Student: How does a nanobody grip a site where an aromatic ring and prolines sit among acidic side chains, beside helices bearing arginines?

Tutor: It must cover nonpolar surface while accommodating both kinds of charge. Our target is a Dam-replacing protein HTH domain-containing protein from an Actinomycetes bacterium. These structures and outcomes come from prediction, not from binding measurements.

Student: Here is the target: MPVTSPREAVLAVLGDAGEPIHWTVIQDRALRAGYLDPFEEPDVRGTVLRALRALVAEGLVVKTETGVYALA

And the starting nanobody, numbered sequentially: QVKLEESGGGLVQAGRSLRLSCAASEHNFSNYYMGWFRQAPGKERESVAVILNDGYPISYADSVKGRFTISRDNAKKTLYLQMNSLKPEDTAVYYCAAYSVDGSRPISWGQGTQVTVSS

Computed backbone of the complex, before any changes:
Amino acid sequence: MPVTSPREAVLAVLGDAGEPIHWTVIQDRALRAGYLDPFEEPDVRGTVLRALRALVAEGLVVKTETGVYALA
Amino acid sequence: QVKLEESGGGLVQAGRSLRLSCAASEHNFSNYYMGWFRQAPGKERESVAVILNDGYPISYADSVKGRFTISRDNAKKTLYLQMNSLKPEDTAVYYCAAYSVDGSRPISWGQGTQVTVSS
């Protein structure tokens, strides 16, 4: 299934990682995978951090250290 | 603001090739994602190709895949678009654009260069 939202992009990257990774790695991998386009979503950093915050609030992602996230 | 200047446009026969260049006047060129866009008469501007600050291409428009190649030379502060197997439908004004990787600055655009592909 194609990745169609920032939340799906974050979940796909974390699923593929299989371990806790820093949000900057999440951003880089999402861009390299083509899940995000900085010219369509110009605030890429904010978009990734907002998706992570929402997923943590929903219990689907956990923050394991400062700036480091994993699937719950 | 990053100043961007496109060059290399012109009139070219269908099936031939053209290489566009975009010169940047910025010391920190490697702090920018870059893209090529185009606008044909009567149409909205569309993304053609996007490249990360380290030179990794991340997208191409479906209509140009396999024919166009985006690249950059950070030492020369220059972005390129190699356009092969040109078609009349590639006729447009081509713009380069720069997006700061930290999101701190608005997108910068060049003035554009005309590409006209004749049958």
């Amino acid at each position: 299934m194609p990745v169609t939202s920032p939340r799906e992009a974050v979940l796909a990257v974390l699923g593929d990682a299989g371990e806790p990774i820093h949000w900057t790695v999440i951003q880089d991998r999402a861009l390299r995978a083509g899940y995000l386009d900085p010219f369509e979503e110009p605030d890429v950093r904010g978009t990734v951090l907002r998706a992570l915050r929402a997923l943590v609030a929903e219990g689907l992602v956990v923050k394991t250290e400062t700036g480091v996230y994993a699937l719950a | 603001q990053v100043k961007l200047e496109e060059s290399g446009g012109g009139l070219v026969q269908a099936g031939r090739s053209l290489r566009l260049s975009c010169a940047a006047s910025e010391h920190n060129f490697s702090n920018y994602y870059m893209g090529w866009f185009r606008q044909a008469p009567g149409k909205e501007r569309e993304s053609v190709a996007v490249i990360l600050n380290d030179g990794y291409p991340i997208s191409y428009a479906d209509s140009v895949k396999g024919r166009f190649t985006i690249s950059r030379d950070n030492a020369k502060k220059t972005l390129y678009l190699q356009m092969n197997s040109l078609k009349p439908e590639d006729t447009a004004v081509y713009y380069c654009a720069a997006y700061s990787v930290d999101g701190s600055r608005p997108i910068s655009w060049g003035q554009g260069t005309q590409v006209t592909v004749s049958s």

What does mutating the binder's Tyr99 to Lys do?

Tutor: This CDR3 tyrosine rests against the target's loop at Pro38, Phe39 and Pro42, hydrogen-bonding to the backbone from Pro42 to Val44. Computed binding goes up, making this variant the incumbent, the design to beat. Lysine keeps Phe39 and the Pro42 bond, while binder Ile58 reaches Pro38. A flexible cation may suit this acidic loop.

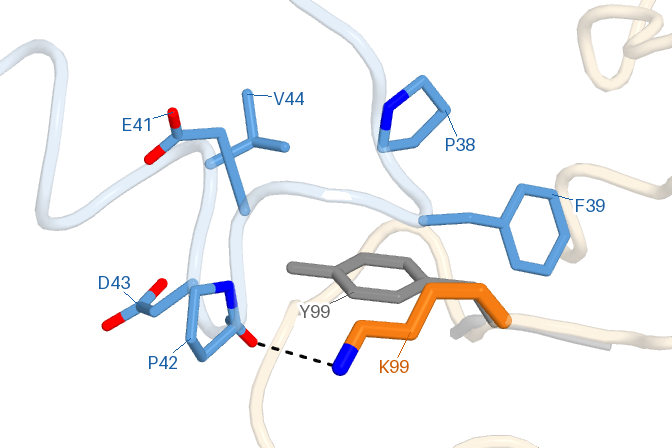
Tyr99 to Lys near Phe39 and Pro42, with the old side chain gray, the new orange and target residues blue. Only one of the repeated predictions is pictured each time, with dashes for its possible hydrogen bonds; the description keeps to bonds found in a majority of the models.

Student: What about Tyr33 to Pro with Lys99 to Tyr?

Tutor: Tyr33, in CDR1, touches target Leu31 and Pro38; Lys99 holds Phe39 and Pro42. The modelled interaction gets far weaker, with no reliable pose. Since the starting design accommodates Tyr99, proline is the likely culprit.

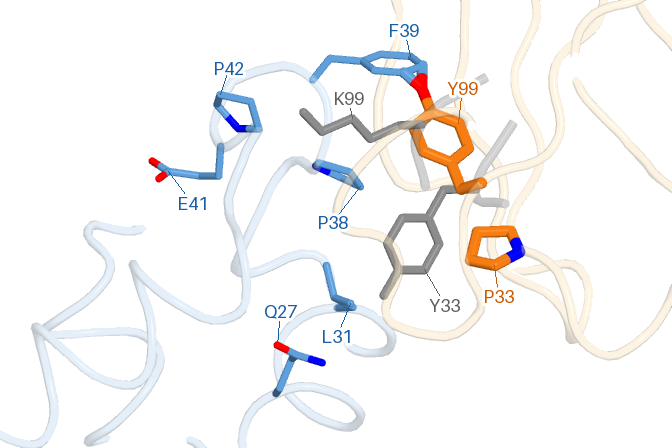
Tyr33 to Pro and Lys99 to Tyr near target Leu31, Pro38 and Phe39.

Student: Leu52 to Asn?

Tutor: This CDR2 leucine lies against the target's helical Leu31 and Arg32. The mutation is predicted to weaken binding sharply, leaving placement uncertain. A polar amide probably cannot replace the leucine-to-leucine contact.

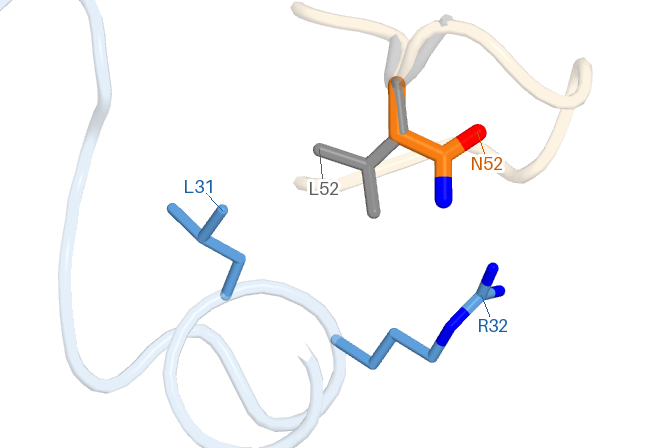
Leu52 to Asn, overlaid on the incumbent's pose, near target Leu31 and Arg32.

Student: Tyr33 to Asp with Val101 to Phe?

Tutor: Tyr33 covers target Leu31 and Pro38, while CDR3's Val101 grazes Gln27 and Arg45. The variant comes out far behind in the prediction, without a dependable pose. Charge on a nonpolar patch may be costly, though Phe101 could contribute.

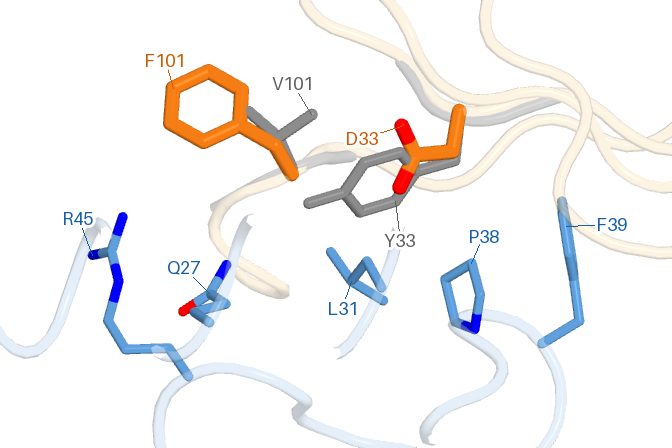
Tyr33 to Asp and Val101 to Phe, overlaid near target Leu31, Pro38 and Arg45.

Student: Ala97 to Gly?

Tutor: Ala97, at CDR3's base, meets target Phe39. Computed binding is essentially unchanged, so alanine stays. Glycine hardly reaches the ring, suggesting the methyl adds little.

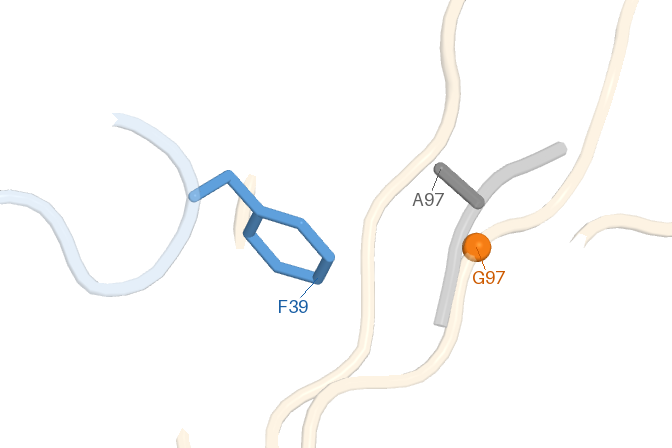
Ala97 to Gly beside target Phe39.

Student: Ala97 to Ile with Ile107 to Tyr?

Tutor: Both CDR3 residues contact target Phe39. The pair is computed to be strongly unfavorable. Ile97 still meets the ring, but Tyr107 only brushes it. Despite new backbone bonds from binder Lys99, the extra bulk may spoil the fit.

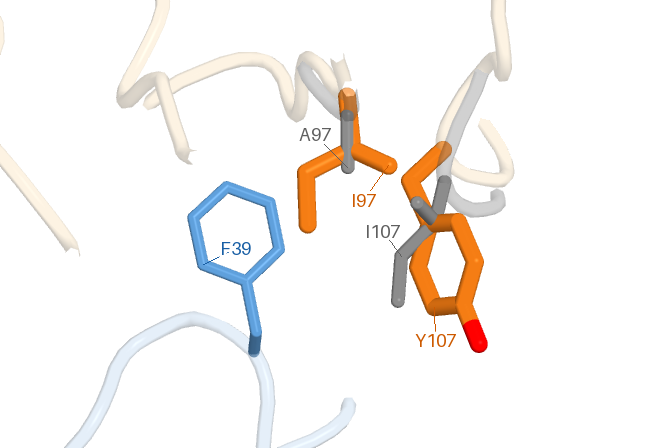
Ala97 to Ile and Ile107 to Tyr around target Phe39.

Student: Tyr33 to Lys with Met34 to Tyr?

Tutor: Tyr33 sits on target Leu31 and Pro38; Met34 skims Phe39. Computed binding goes down steeply, and no convincing pose emerges. Losing the aromatic contact could explain it, as could crowding at position 34, which usually faces the nanobody's core.

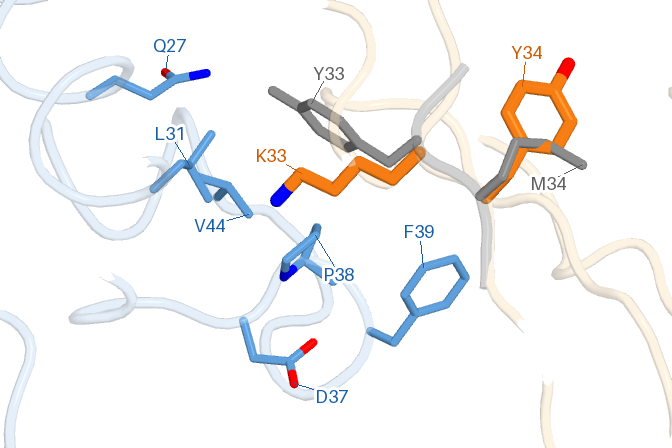
Tyr33 to Lys and Met34 to Tyr, overlaid near target Leu31, Pro38 and Phe39.

Student: Tyr33 to Gln with Val50 to Leu?

Tutor: Both touch target Pro38, with Tyr33 also on Leu31 and CDR2's Val50 on Phe39. The modelled interaction gets much weaker. Gln33 loses Leu31 and Leu50 loses Pro38, so thinner nonpolar coverage is a plausible cause.

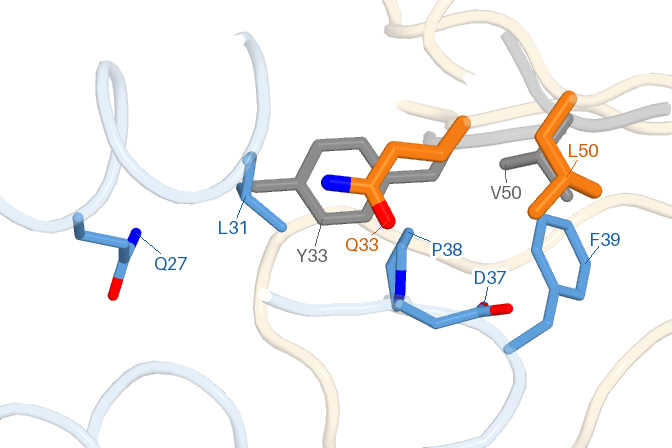
Tyr33 to Gln and Val50 to Leu near target Leu31, Pro38 and Phe39.

Student: Met34 to Ile with Ala97 to Phe?

Tutor: Met34 grazes target Phe39, and Ala97 sits against it. This falls far behind in the prediction, with no trustworthy pose. Phe97 may fill space the target's ring needs, though the mutations cannot be separated.

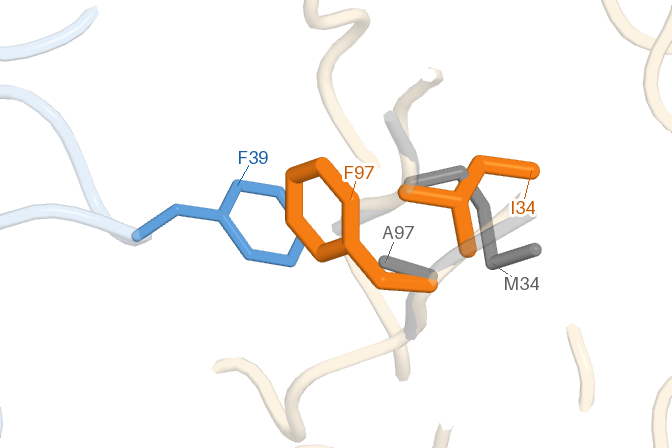
Met34 to Ile and Ala97 to Phe, overlaid beside target Phe39.

Student: Val50 to Lys with Ser104 to Glu?

Tutor: Val50 contacts target Pro38 and Phe39; CDR3's Ser104 has no lasting partner. The modelled interaction gets stronger, and both enter the incumbent. Lys50 lies along Phe39 and forms a salt bridge with Asp37, while Glu104 skims Pro42 and Asp43. Binder Tyr33 also gains Phe39. The bridge is a plausible reason, although never isolated.

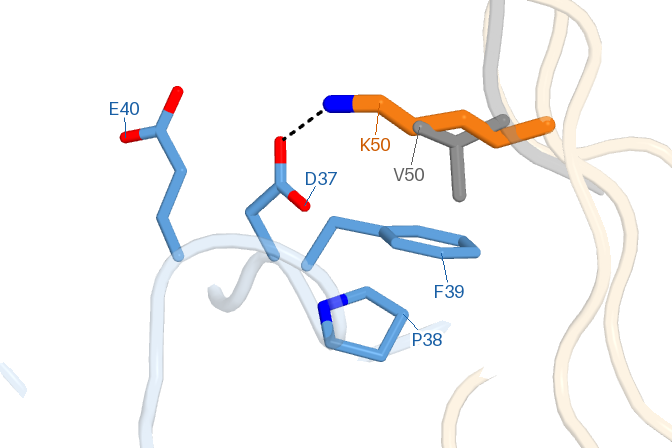
Val50 to Lys near target Asp37 and Phe39.

Student: Tyr56 to Phe with Gly103 to Gln?

Tutor: CDR2's Tyr56 leans on target Arg32, and CDR3's Gly103 brushes Pro42 and Asp43. The prediction comes out about level, so the incumbent stands. Phe56 keeps Arg32, suggesting the hydroxyl is dispensable, and Gln103 finds no steady partner.

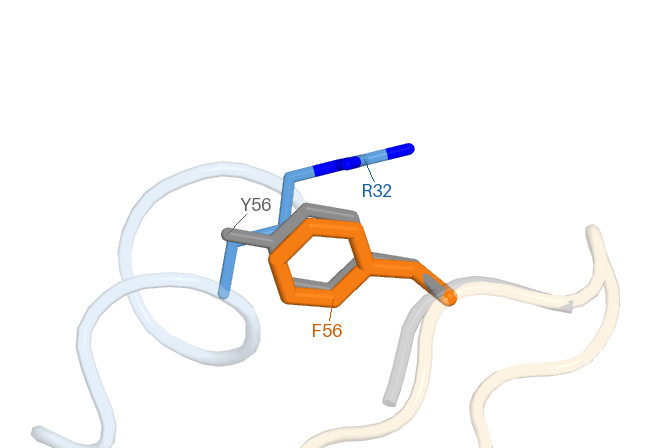
Tyr56 to Phe beside target Arg32.

Student: Leu52 to Ile with Ile58 to Arg?

Tutor: These CDR2 residues touch target Leu31 and Pro38, respectively. Together the mutations are predicted to weaken binding greatly. Arg58 bridges to Asp37 and bonds to the Gly34 and Leu36 backbone, but leaves Pro38; Ile52 trades Leu31 for Arg32. The polar gains apparently cannot repay the lost packing.

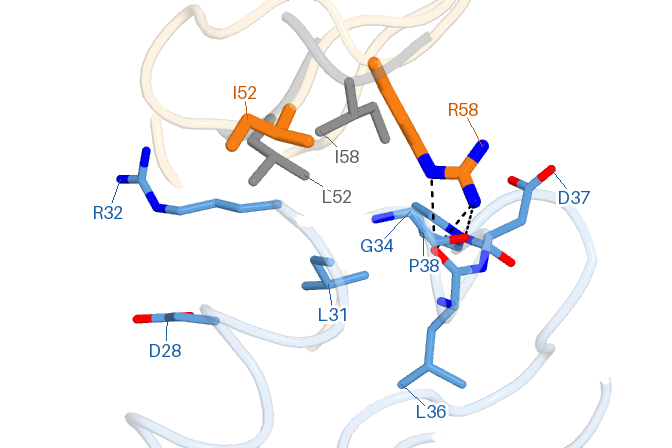
Leu52 to Ile and Ile58 to Arg near target Leu31, Arg32, Asp37 and Pro38.

Student: Asp102 to Tyr with Glu104 to Ala?

Tutor: In CDR3, Asp102 just reaches target Arg45, and Glu104 skims Pro42 and Asp43. The variant comes out ahead in the prediction and becomes the incumbent. Tyr102 settles against Arg45, and Ala104 against Asp43. Aromatic rings pair well with arginine, and removing acids near an acidic loop may also help.

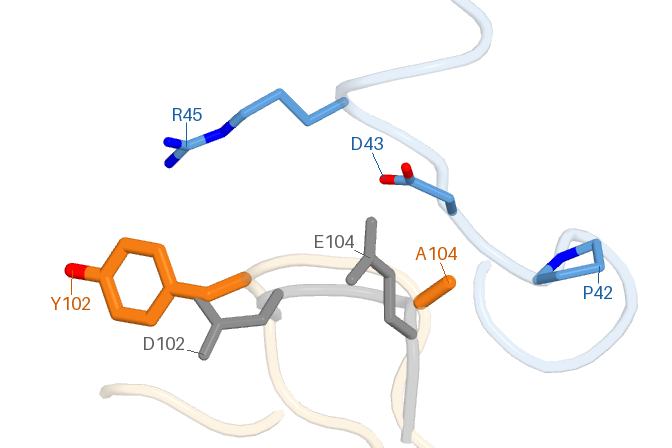
Asp102 to Tyr and Glu104 to Ala near target Asp43 and Arg45.

Student: Gly35 to Ile with Lys99 to Trp?

Tutor: CDR1's Gly35 borders target Phe39; Lys99 touches that ring and bonds to Pro42's backbone. Computed binding drops sharply, and the pose becomes unreliable. Either larger side chain could crowd Phe39.

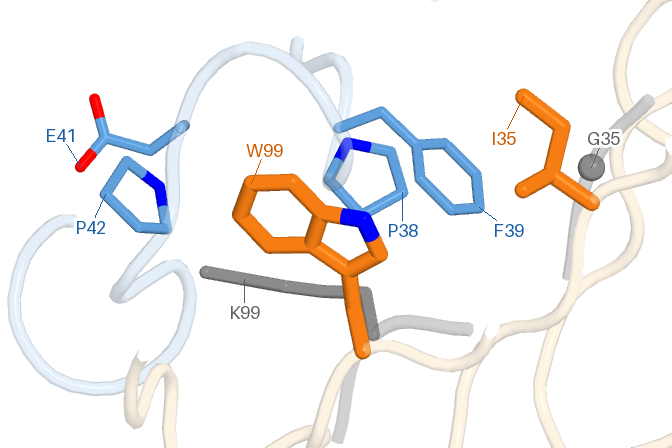
Gly35 to Ile and Lys99 to Trp near target Phe39 and Pro42.

Student: Tyr56 to Leu?

Tutor: Tyr56 rests on target Arg32. This change is computed to be unfavorable. Leucine still reaches Arg32, but binder Tyr102 loses Arg45. Given the phenylalanine variant, a flat ring probably suits this arginine better.

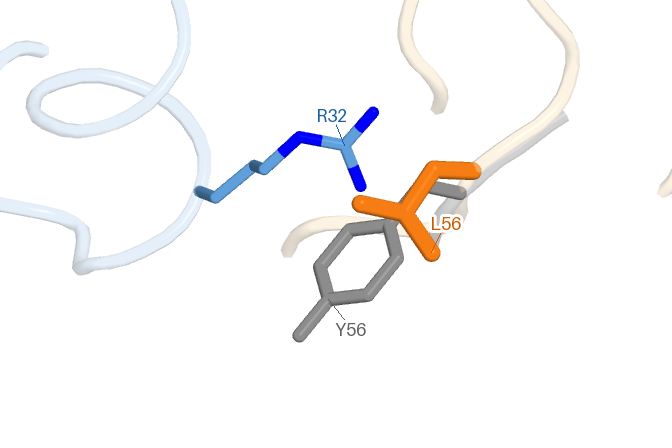
Tyr56 to Leu beside target Arg32.

Student: Lys99 to Ser?

Tutor: Lys99 spans target Phe39 and the Pro42 backbone. The modelled interaction gets weaker. Serine keeps Phe39 but bonds to Pro38 instead, and binder Tyr102 and Ala104 lose their partners. Lysine's reach and charge may help position CDR3.

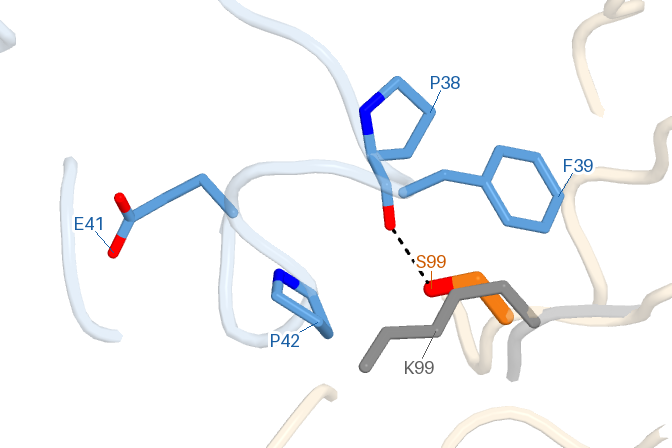
Lys99 to Ser near target Pro38, Phe39 and Pro42.

Student: Gly35 to Asn with Ala104 to Gly?

Tutor: Gly35 borders target Phe39, and Ala104 contacts Asp43. Computed binding goes far down. Asn35 presses on Phe39, which loses the binder's framework Phe37; Gly104 leaves Asp43, and Tyr102 leaves Arg45. Asparagine may displace the ring, or glycine may loosen CDR3.

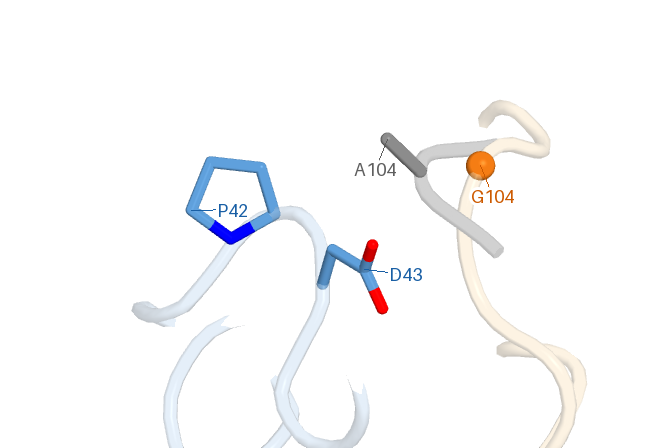
Ala104 to Gly near target Pro42 and Asp43.

Student: Ala98 to Arg with Gly103 to Val?

Tutor: Both are peripheral CDR3 contacts, Ala98 near target Phe39 and Gly103 near Pro42 and Asp43. The pair is predicted to weaken binding. Arg98 remains marginal and Val103 has no steady partner; the contacts do not explain the decline.

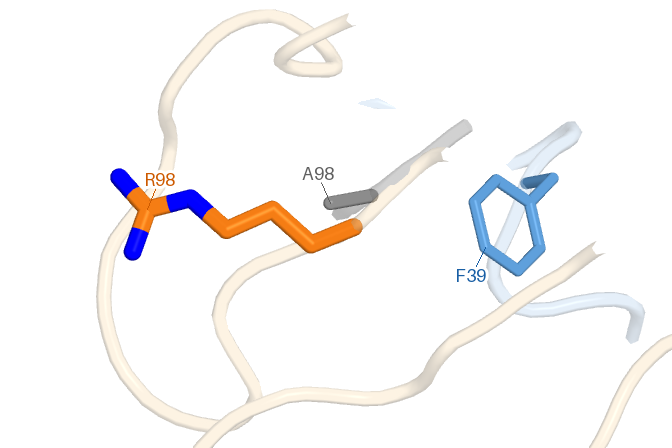
Ala98 to Arg beside target Phe39.

Student: Which design is best overall?

Tutor: The incumbent carrying Lys50, Lys99, Tyr102 and Ala104. It comes out far ahead of the start in the prediction, with a moderately confident interface.

Its sequence is: QVKLEESGGGLVQAGRSLRLSCAASEHNFSNYYMGWFRQAPGKERESVAKILNDGYPISYADSVKGRFTISRDNAKKTLYLQMNSLKPEDTAVYYCAAKSVYGARPISWGQGTQVTVSS

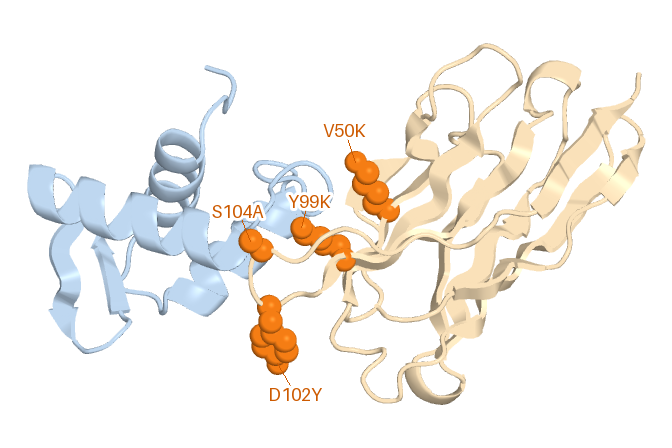
The final complex, target pale blue and binder pale orange, with side chains differing from the start as orange spheres.

Student: What does this target want from a binder?

Tutor: The predictions favor enclosing target Phe39 with binder Tyr33, Phe37, Ile107 and the nonpolar stems of Lys50 and Lys99, while keeping positions 35 and 97 small. They favor nonpolar cover for target Leu31 and Pro38 from binder Tyr33, Leu52 and Ile58. At the acidic loop, binder Lys50 pairs with Asp37, Lys99 bonds to Pro42's backbone, and little Ala104 fits against Asp43. The target's Arg32 and Arg45 suit aromatic rings at binder positions 56 and 102, with binder Asp54 also bridging to Arg32.

The predictions argue against polar substitution at binder position 52, crowding Phe39, replacing Tyr33 and trading nonpolar contact for a salt bridge, though the last three lessons rest largely on paired mutations.